# Shaping a nanobody against a bacterial putative endonuclease

The site on this bacterial putative endonuclease posed a problem of mixed chemistry: its helices, strands and loops placed hydrophobic side chains among acidic and other polar groups. A binder had to cover the greasy surface while leaving those polar groups either water or another partner.

Target sequence: MEKYYVYLLVSLMDNSWYIGYTSNLDERIIQHNSGRTITTSKKMPWEILYYEVSFTKQDAIAREKYLKSGMGRRYLKNRLKNQLDF

Starting nanobody (VHH): QVQLQESGGGLVQAGGSLRLSCAASGGTVFDGTVAWFRQAPGKAREFAAGIFDYRDRTDYEDSVKGRFTISRDNAKNTMYLQMNSLKPEDTAVYYCAARPSARGPNGGKFLGKLYWGKGTQVTVSS

A model of the two together, with the target as the first chain:
């Protein structure tokens, strides 16, 4: 069964967030930390903080859209509060 | 108070090798995420190599991949950067950085304070 990952990266440089989806999480993280991805190269390195698995691409895309929203950000802050330590 | 200090920098001919060390005092700090950054003259400080808390995954910026190797020895509270096949473009001040693991004795938090070293100069002559 094919897996689609919706993931949260946090920049070690400035704590900014990046949310994306991929079918190959390990390869995507390598790309973000290689300098080859224009949107993320200026804030390298990136650390994974969280990911979810969906079994359809459509569900992953919908979830990525939600997590990028203000409501999604609030959800993640609450879910990850022990990692984020406010 | 945690302090990081780099050593092992210096002048080396192109094609040569250096091994940088970063020693920590004042607490256990290399059990989580560790990284080396470098700052070339007139440029911003840039990521070179890291070991990340997630699955102890090691990543390298493309320009150093295959030539540099990051490692650590938690028993000695030290981390290292082995730099092989050095090029003049590798000339920079190299900084170590670390964030302790949340699971470790210092209870480092994922978005907590990033500790930085003071830097060591590496100069690669052509």
């Amino acid at each position: 069964m094919e897996k689609y990952y919706v993931y949260l990266l946090v920049s070690l440089m400035d704590n900014s967030w990046y949310i994306g989806y991929t079918s190959n999480l390990d390869e995507r993280i390598i790309q973000h930390n290689s300098g080859r991805t224009i949107t993320t190269s200026k804030k390298m390195p990136w650390e994974i903080l969280y990911y979810e698995v969906s079994f359809t691409k459509q569900d992953a895309i919908a979830r990525e859209k939600y997590l990028k929203s203000g409501m999604g950000r609030r959800y993640l802050k609450n879910r990850l509060k022990n990692q984020l330590d406010f | 108070q945690v302090q990081l200090q780099e050593s092992g920098g210096g002048l080396v001919q192109a094609g040569g090798s250096l091994r940088l060390s970063c020693a920590a005092s004042g607490g256990t700090v290399f059990d989580g995420t560790v990284a080396w950054f470098r700052q070339a003259p007139g440029k911003a400080r840039e990521f070179a190599a890291g070991i990340f808390d997630y699955r102890d995954r090691t990543d390298y910026e493309d320009s150093v991949k295959g030539r540099f190797t990051i490692s650590r020895d938690n028993a000695k509270n030290t981390m290292y950067l082995q730099m092989n096949s050095l090029k003049p473009e590798d000339t920079a001040v190299y900084y170590c950085a670390a964030r302790p693991s949340a699971r470790g004795p210092n209870g480092g938090k994922f978005l907590g304070k990033l500790y930085w070293g003071k830097g060591t100069q590496v100069t690669v002559s052509s």

All structures and binding effects described here came from computation, not experiment. Residues are numbered sequentially along each chain, not by an antibody convention.

In the starting model, binder F37, F47 and F52 surrounded target P45, while binder T33, F37 and L114 covered target L12. Binder R55 and R99 formed salt bridges with target D26 and E47, respectively. Each variant was built from and compared with the parent sequence, meaning the best design up to that point.

## Y54L

The CDR2 replacement Y54L ranked worse and was dropped. The tyrosine had rested against target I29 and I48, whereas the leucine variant could not be placed reliably. Leucine is hydrophobic too, so the patch may have needed the breadth of an aromatic ring.

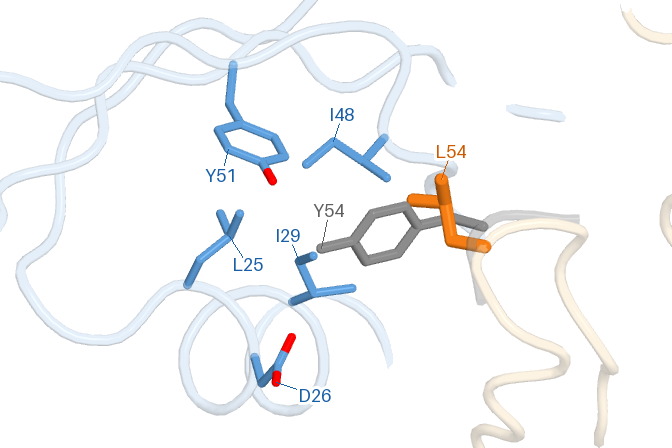
Y54L laid onto the earlier pose, with the old side chain in gray, the new one in orange, and target L25, D26, I29, I48 and Y51 in blue. Throughout, dashed lines are the polar contacts of just the one model drawn; some don't hold up in repeat predictions, and the text doesn't count them.

## F110Y

Adding a hydroxyl in CDR3 through F110Y left the ranking about the same. Phenylalanine had no persistent target contact, and tyrosine only grazed target D85. The parent sequence stayed.

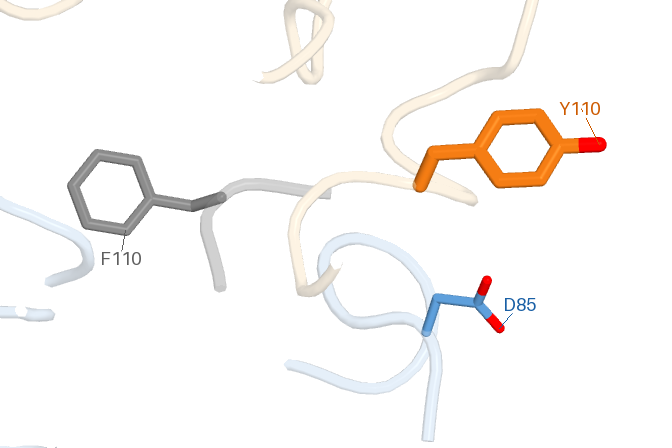
F110Y near target D85, with the old binder laid onto the new pose.

## R57V

R57V, in CDR2, brought neither a predicted gain nor a loss and was not kept. Arginine had brushed target I29, I30 and N33; valine lost touch with that helix, and the pose shifted. Those light contacts apparently contributed little.

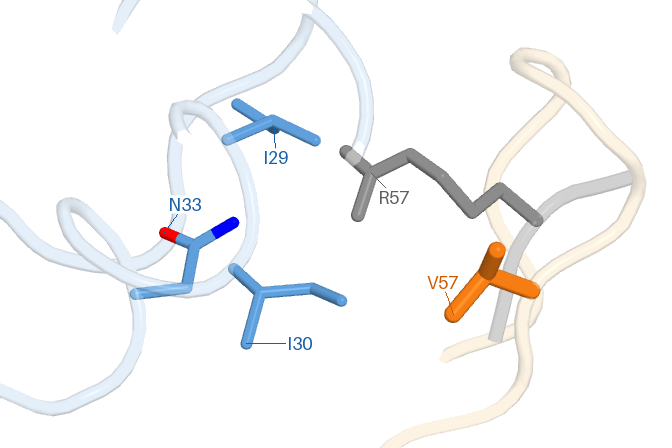
R57V beside target I29, I30 and N33.

## F52Y, R55H and R57V

The calculation disfavored the CDR2 combination F52Y, R55H and R57V, which was discarded. Binder Y52 still met target P45 and now also lay against N33, hydrogen-bonding to its backbone. However, the salt bridge to target D26 disappeared, and neither H55 nor V57 held a contact.

In the shifted pose, binder A35 reached target P45 and binder R99 bonded to the backbone of target S11, but binder D53 approached the like-charged target E47. The lost bridge and this repulsion may have outweighed the additions, though no single replacement could be blamed.

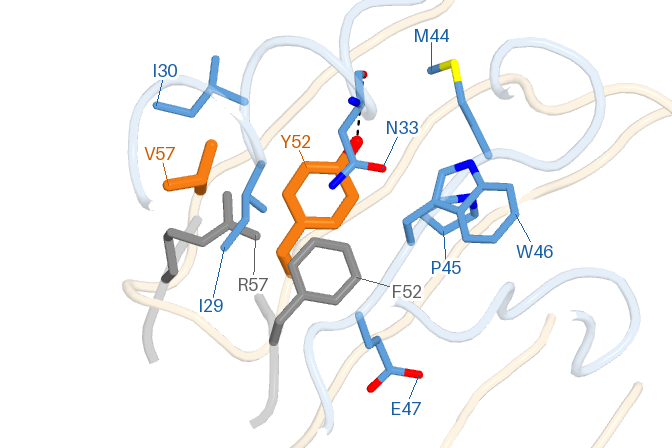
F52Y and R57V with target I29, I30, N33 and M44 through E47.

## R57T

With R57T, the modelled interface was essentially as good as before, and the parent sequence remained. Threonine, like the similarly short valine, made no lasting contact with the target helix that arginine had skimmed.

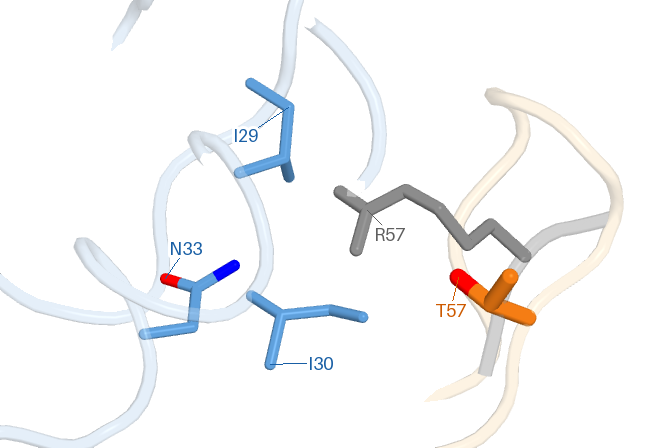
R57T beside target I29, I30 and N33.

## R55D

Reversing a CDR2 charge with R55D gave a predicted loss, so arginine stayed. Its salt bridge to target D26 vanished, and aspartate found no partner. The pose shifted, bringing binder F110 against target Q83 and binder L111 against target L49, evidently without compensating. This suggested that a positive charge suited the position facing target D26.

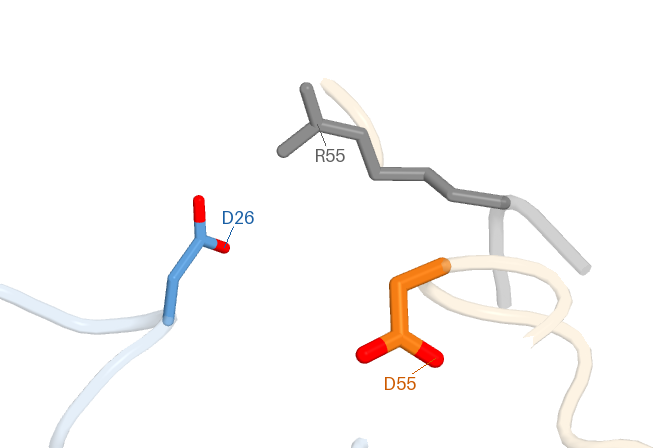
R55D and target D26.

## R57L

R57L ranked about level with the parent sequence and was not adopted. Leucine settled against target I30, which arginine had only brushed, while binder D53 came close to target E47. Better packing and charge repulsion may have cancelled, or both may have been minor.

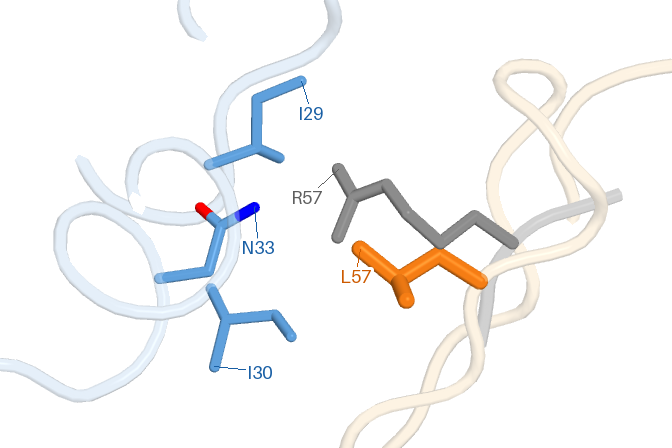
R57L beside target I29, I30 and N33.

## D53H

The modelled interface improved with the CDR2 replacement D53H. Aspartate had lacked a stable contact, whereas histidine hydrogen-bonded to the backbone of target I48, in a strand. The pose shifted and binder L114 loosened from target L12. The benefit plausibly came from the new bond, from removing a negative charge near target E47, or from both. This variant became the parent sequence.

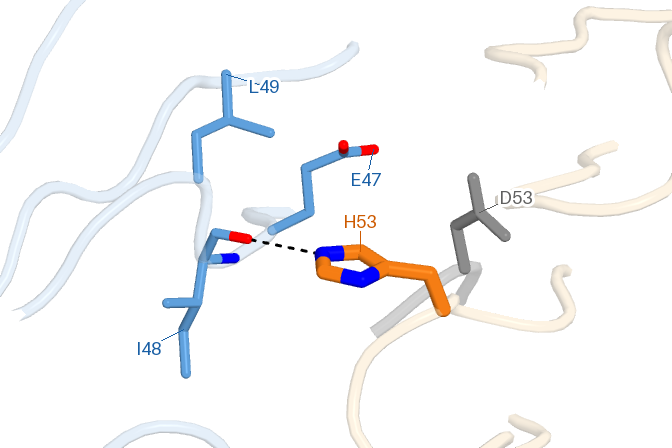
D53H alongside target E47, I48 and L49.

## Y54W, R99Y and L114T

Predicted affinity increased when Y54W in CDR2 was combined with R99Y and L114T in CDR3, and all three were carried forward. Like the tyrosine before it, W54 contacted target L25, I29 and I48 and hydrogen-bonded to D26. Its larger ring also reached target Y51, and its backbone bonded to target E47.

Binder Y99 gave up arginine's salt bridge to target E47 and its bond to the Q83 backbone, lying instead on the hydrophobic V10, L12 and L49. Where L114 had made only glancing contact, T114 sat against target L12 and hydrogen-bonded to its backbone and to N15. As the pose shifted, binder T33 took over from F37 on target L12, and binder W116 met target M13. Broader hydrophobic coverage and new polar bonds probably helped, but the replacements' contributions could not be separated.

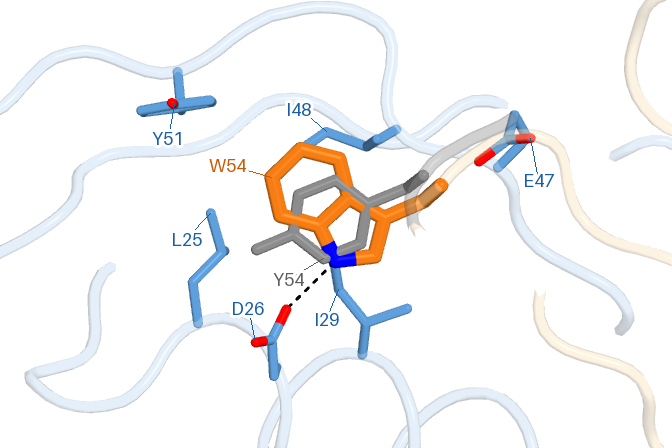
Y54W among target L25, D26, I29, E47, I48 and Y51.

## F110Y

In this parent sequence, F110Y made no appreciable difference to the ranking and was left out. Neither ring engaged the target consistently, so the hydroxyl seemed to have nothing to offer.

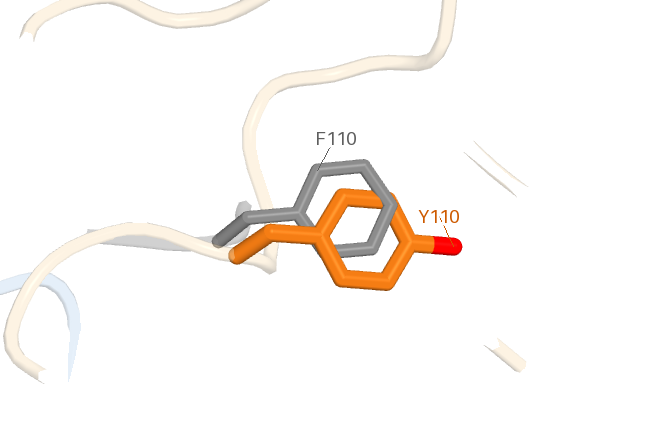
F110Y, with no target residue near enough to be drawn.

## D31S

The calculation favored D31S, in CDR1, and it entered the parent sequence. Neither aspartate nor serine maintained a target contact, so direct interactions did not explain the result. Removing negative charge from a binder facing acidic residues was one possible reason.

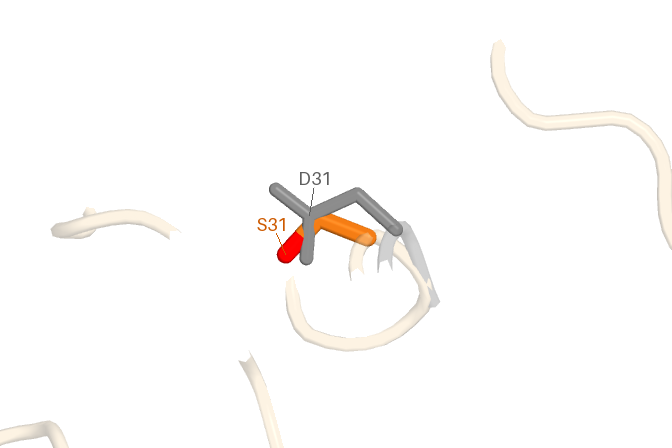
D31S, with no target residue close enough to appear.

## R57L

This time R57L produced a large predicted loss, and arginine was retained. Arginine now lay against target I30; leucine contacted both I30 and D26, but the pose shifted. Across the interface, binder L111 left target D85 and binder T114 lost its hydrogen bonds to target N15. Since the same replacement had earlier been neutral, the cost probably arose from disturbing contacts that the starting design had lacked.

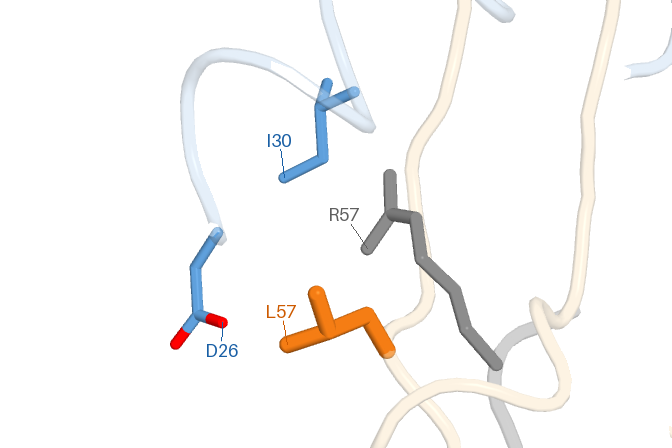
R57L with target D26 and I30.

## G112L

The CDR3 variant G112L ranked far worse and was set aside. Glycine had lightly touched target N15, Q83 and L84. Leucine merely skimmed the latter two, and neighboring binder L111 came away from target Q83. These modest changes did not fully explain so large a drop; the loop may have depended on glycine's small size or backbone freedom.

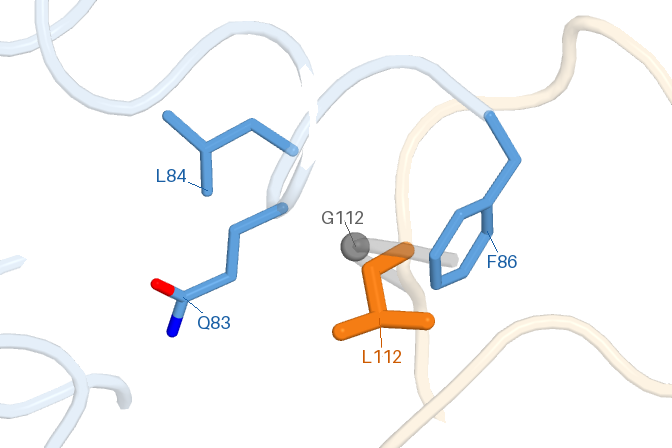
G112L near target Q83, L84 and F86.

## F110Y

Predicted affinity decreased when F110Y was made in the parent sequence carrying S31, so phenylalanine stayed. The F110 backbone now hydrogen-bonded to target D85, whereas Y110 only grazed target L84 and D85. Binder G112 gained a backbone bond with target L84, but binder L111 lost its packing against target Q83 and D85. A replacement tolerated earlier seemed to become costly once this stretch of CDR3 was engaged.

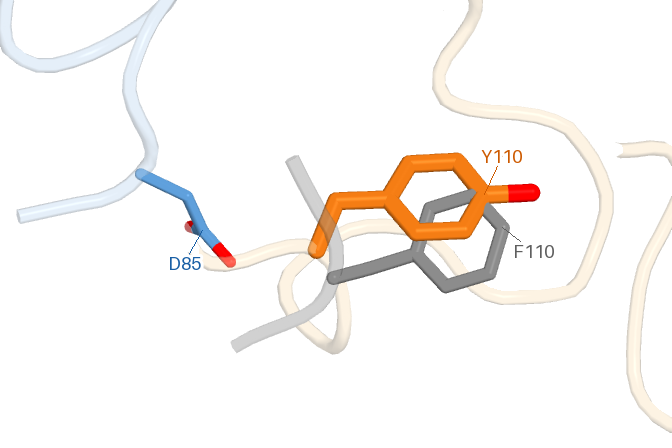
F110Y beside target D85.

## T58I, S101N and L111A

Together, T58I in CDR2 and S101N and L111A in CDR3 were neutral in the calculation, and none was kept. Position 58 stayed out of contact, and N101 just reached target F86. Alanine surrendered leucine's packing along target Q83, L84 and D85, as well as the backbone bond to D85, and binder F52 left target N33.

Meanwhile, binder F110 settled against target F86, and binder F110 and G112 formed backbone-to-backbone bonds with target F86 and L84, respectively. These additions may have offset the losses, so the variant did not show that L111 was dispensable.

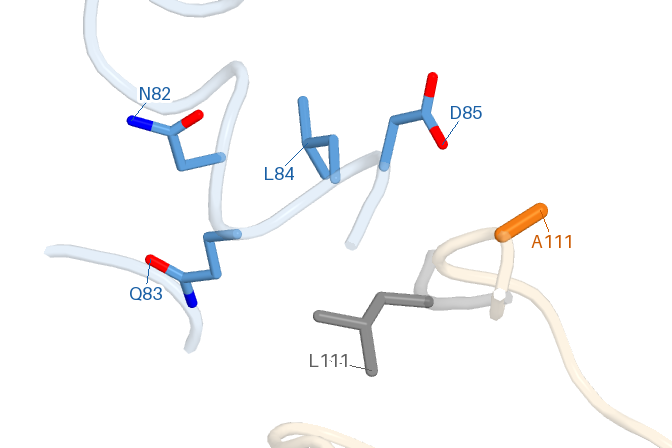
L111A with target N82, Q83, L84 and D85.

## H53S, W54Y and Y99R

Combining H53S with the reversions W54Y and Y99R made the modelled interface deteriorate sharply, and the parent sequence stood. Binder S53 hydrogen-bonded to target E47, as the H53 backbone had. Y54 kept target D26, I29 and I48 but lost L25, Y51 and the bond to E47. R99 retained target V10 and bonded to N15 but no longer covered L12 or L49, and binder T114 lost its backbone bond to target N15. Reduced hydrophobic coverage was a likely cause, although no replacement was isolated.

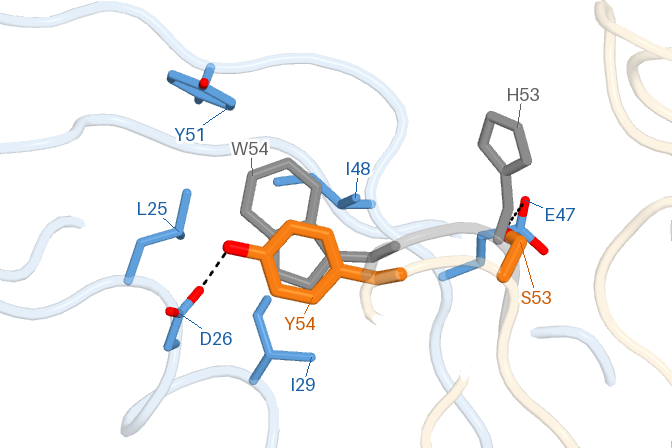
W54Y and H53S among target L25, D26, I29, E47, I48 and Y51.

## L111M

L111M, in CDR3, was disfavored by the calculation and not carried forward. Leucine had spanned target Q83, L84 and D85, with its backbone bonded to D85. Methionine kept only the Q83 contact, although binder T33 gained packing against target E47. The flexible chain may have seated the loop less well, without the compensating backbone bonds seen in the alanine-containing variant.

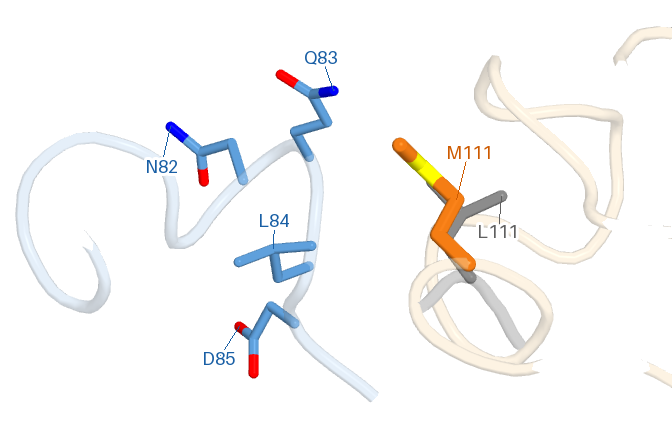
L111M with target N82, Q83, L84 and D85.

## The final design

The best design carried D31S, D53H, Y54W, R99Y and L114T. It ranked far better than the start, and its interface was predicted with confidence.

Final sequence: QVQLQESGGGLVQAGGSLRLSCAASGGTVFSGTVAWFRQAPGKAREFAAGIFHWRDRTDYEDSVKGRFTISRDNAKNTMYLQMNSLKPEDTAVYYCAAYPSARGPNGGKFLGKTYWGKGTQVTVSS

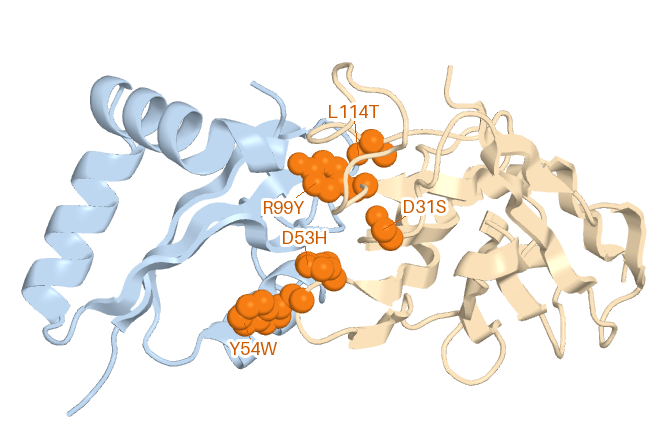
The whole final complex, with the target in pale blue, the binder in pale orange and the side chains that differ from the start as orange spheres.

## What this target wanted from a binder

The predictions favored aromatic side chains over the target's hydrophobic patches: binder W54 on target L25, I29, I48 and Y51, and binder Y99 on target V10, L12 and L49. These were favored as a group with the small, polar T114, which bonded to target L12 and N15. Binder F37, F47, F52 and W116 covered the target loops bearing M13 and P45, though none was tested alone.

Around the acidic residues, the calculation preferred arginine at binder position 55, opposite target D26, and histidine at 53 and serine at 31 over aspartate. Once CDR3 lay along target Q83 to D85, it favored keeping binder F110, the branched L111 and the tiny G112, together with R57 against target I30.

The changes to avoid, by these predictions, were trading the ring at binder position 54 for leucine, placing acids at 31, 53 or 55, and adding bulk at 112. Leucine at 57 and tyrosine at 110 were tolerated early but disfavored in the final background, so a neutral result could not be assumed to carry over to a new parent sequence.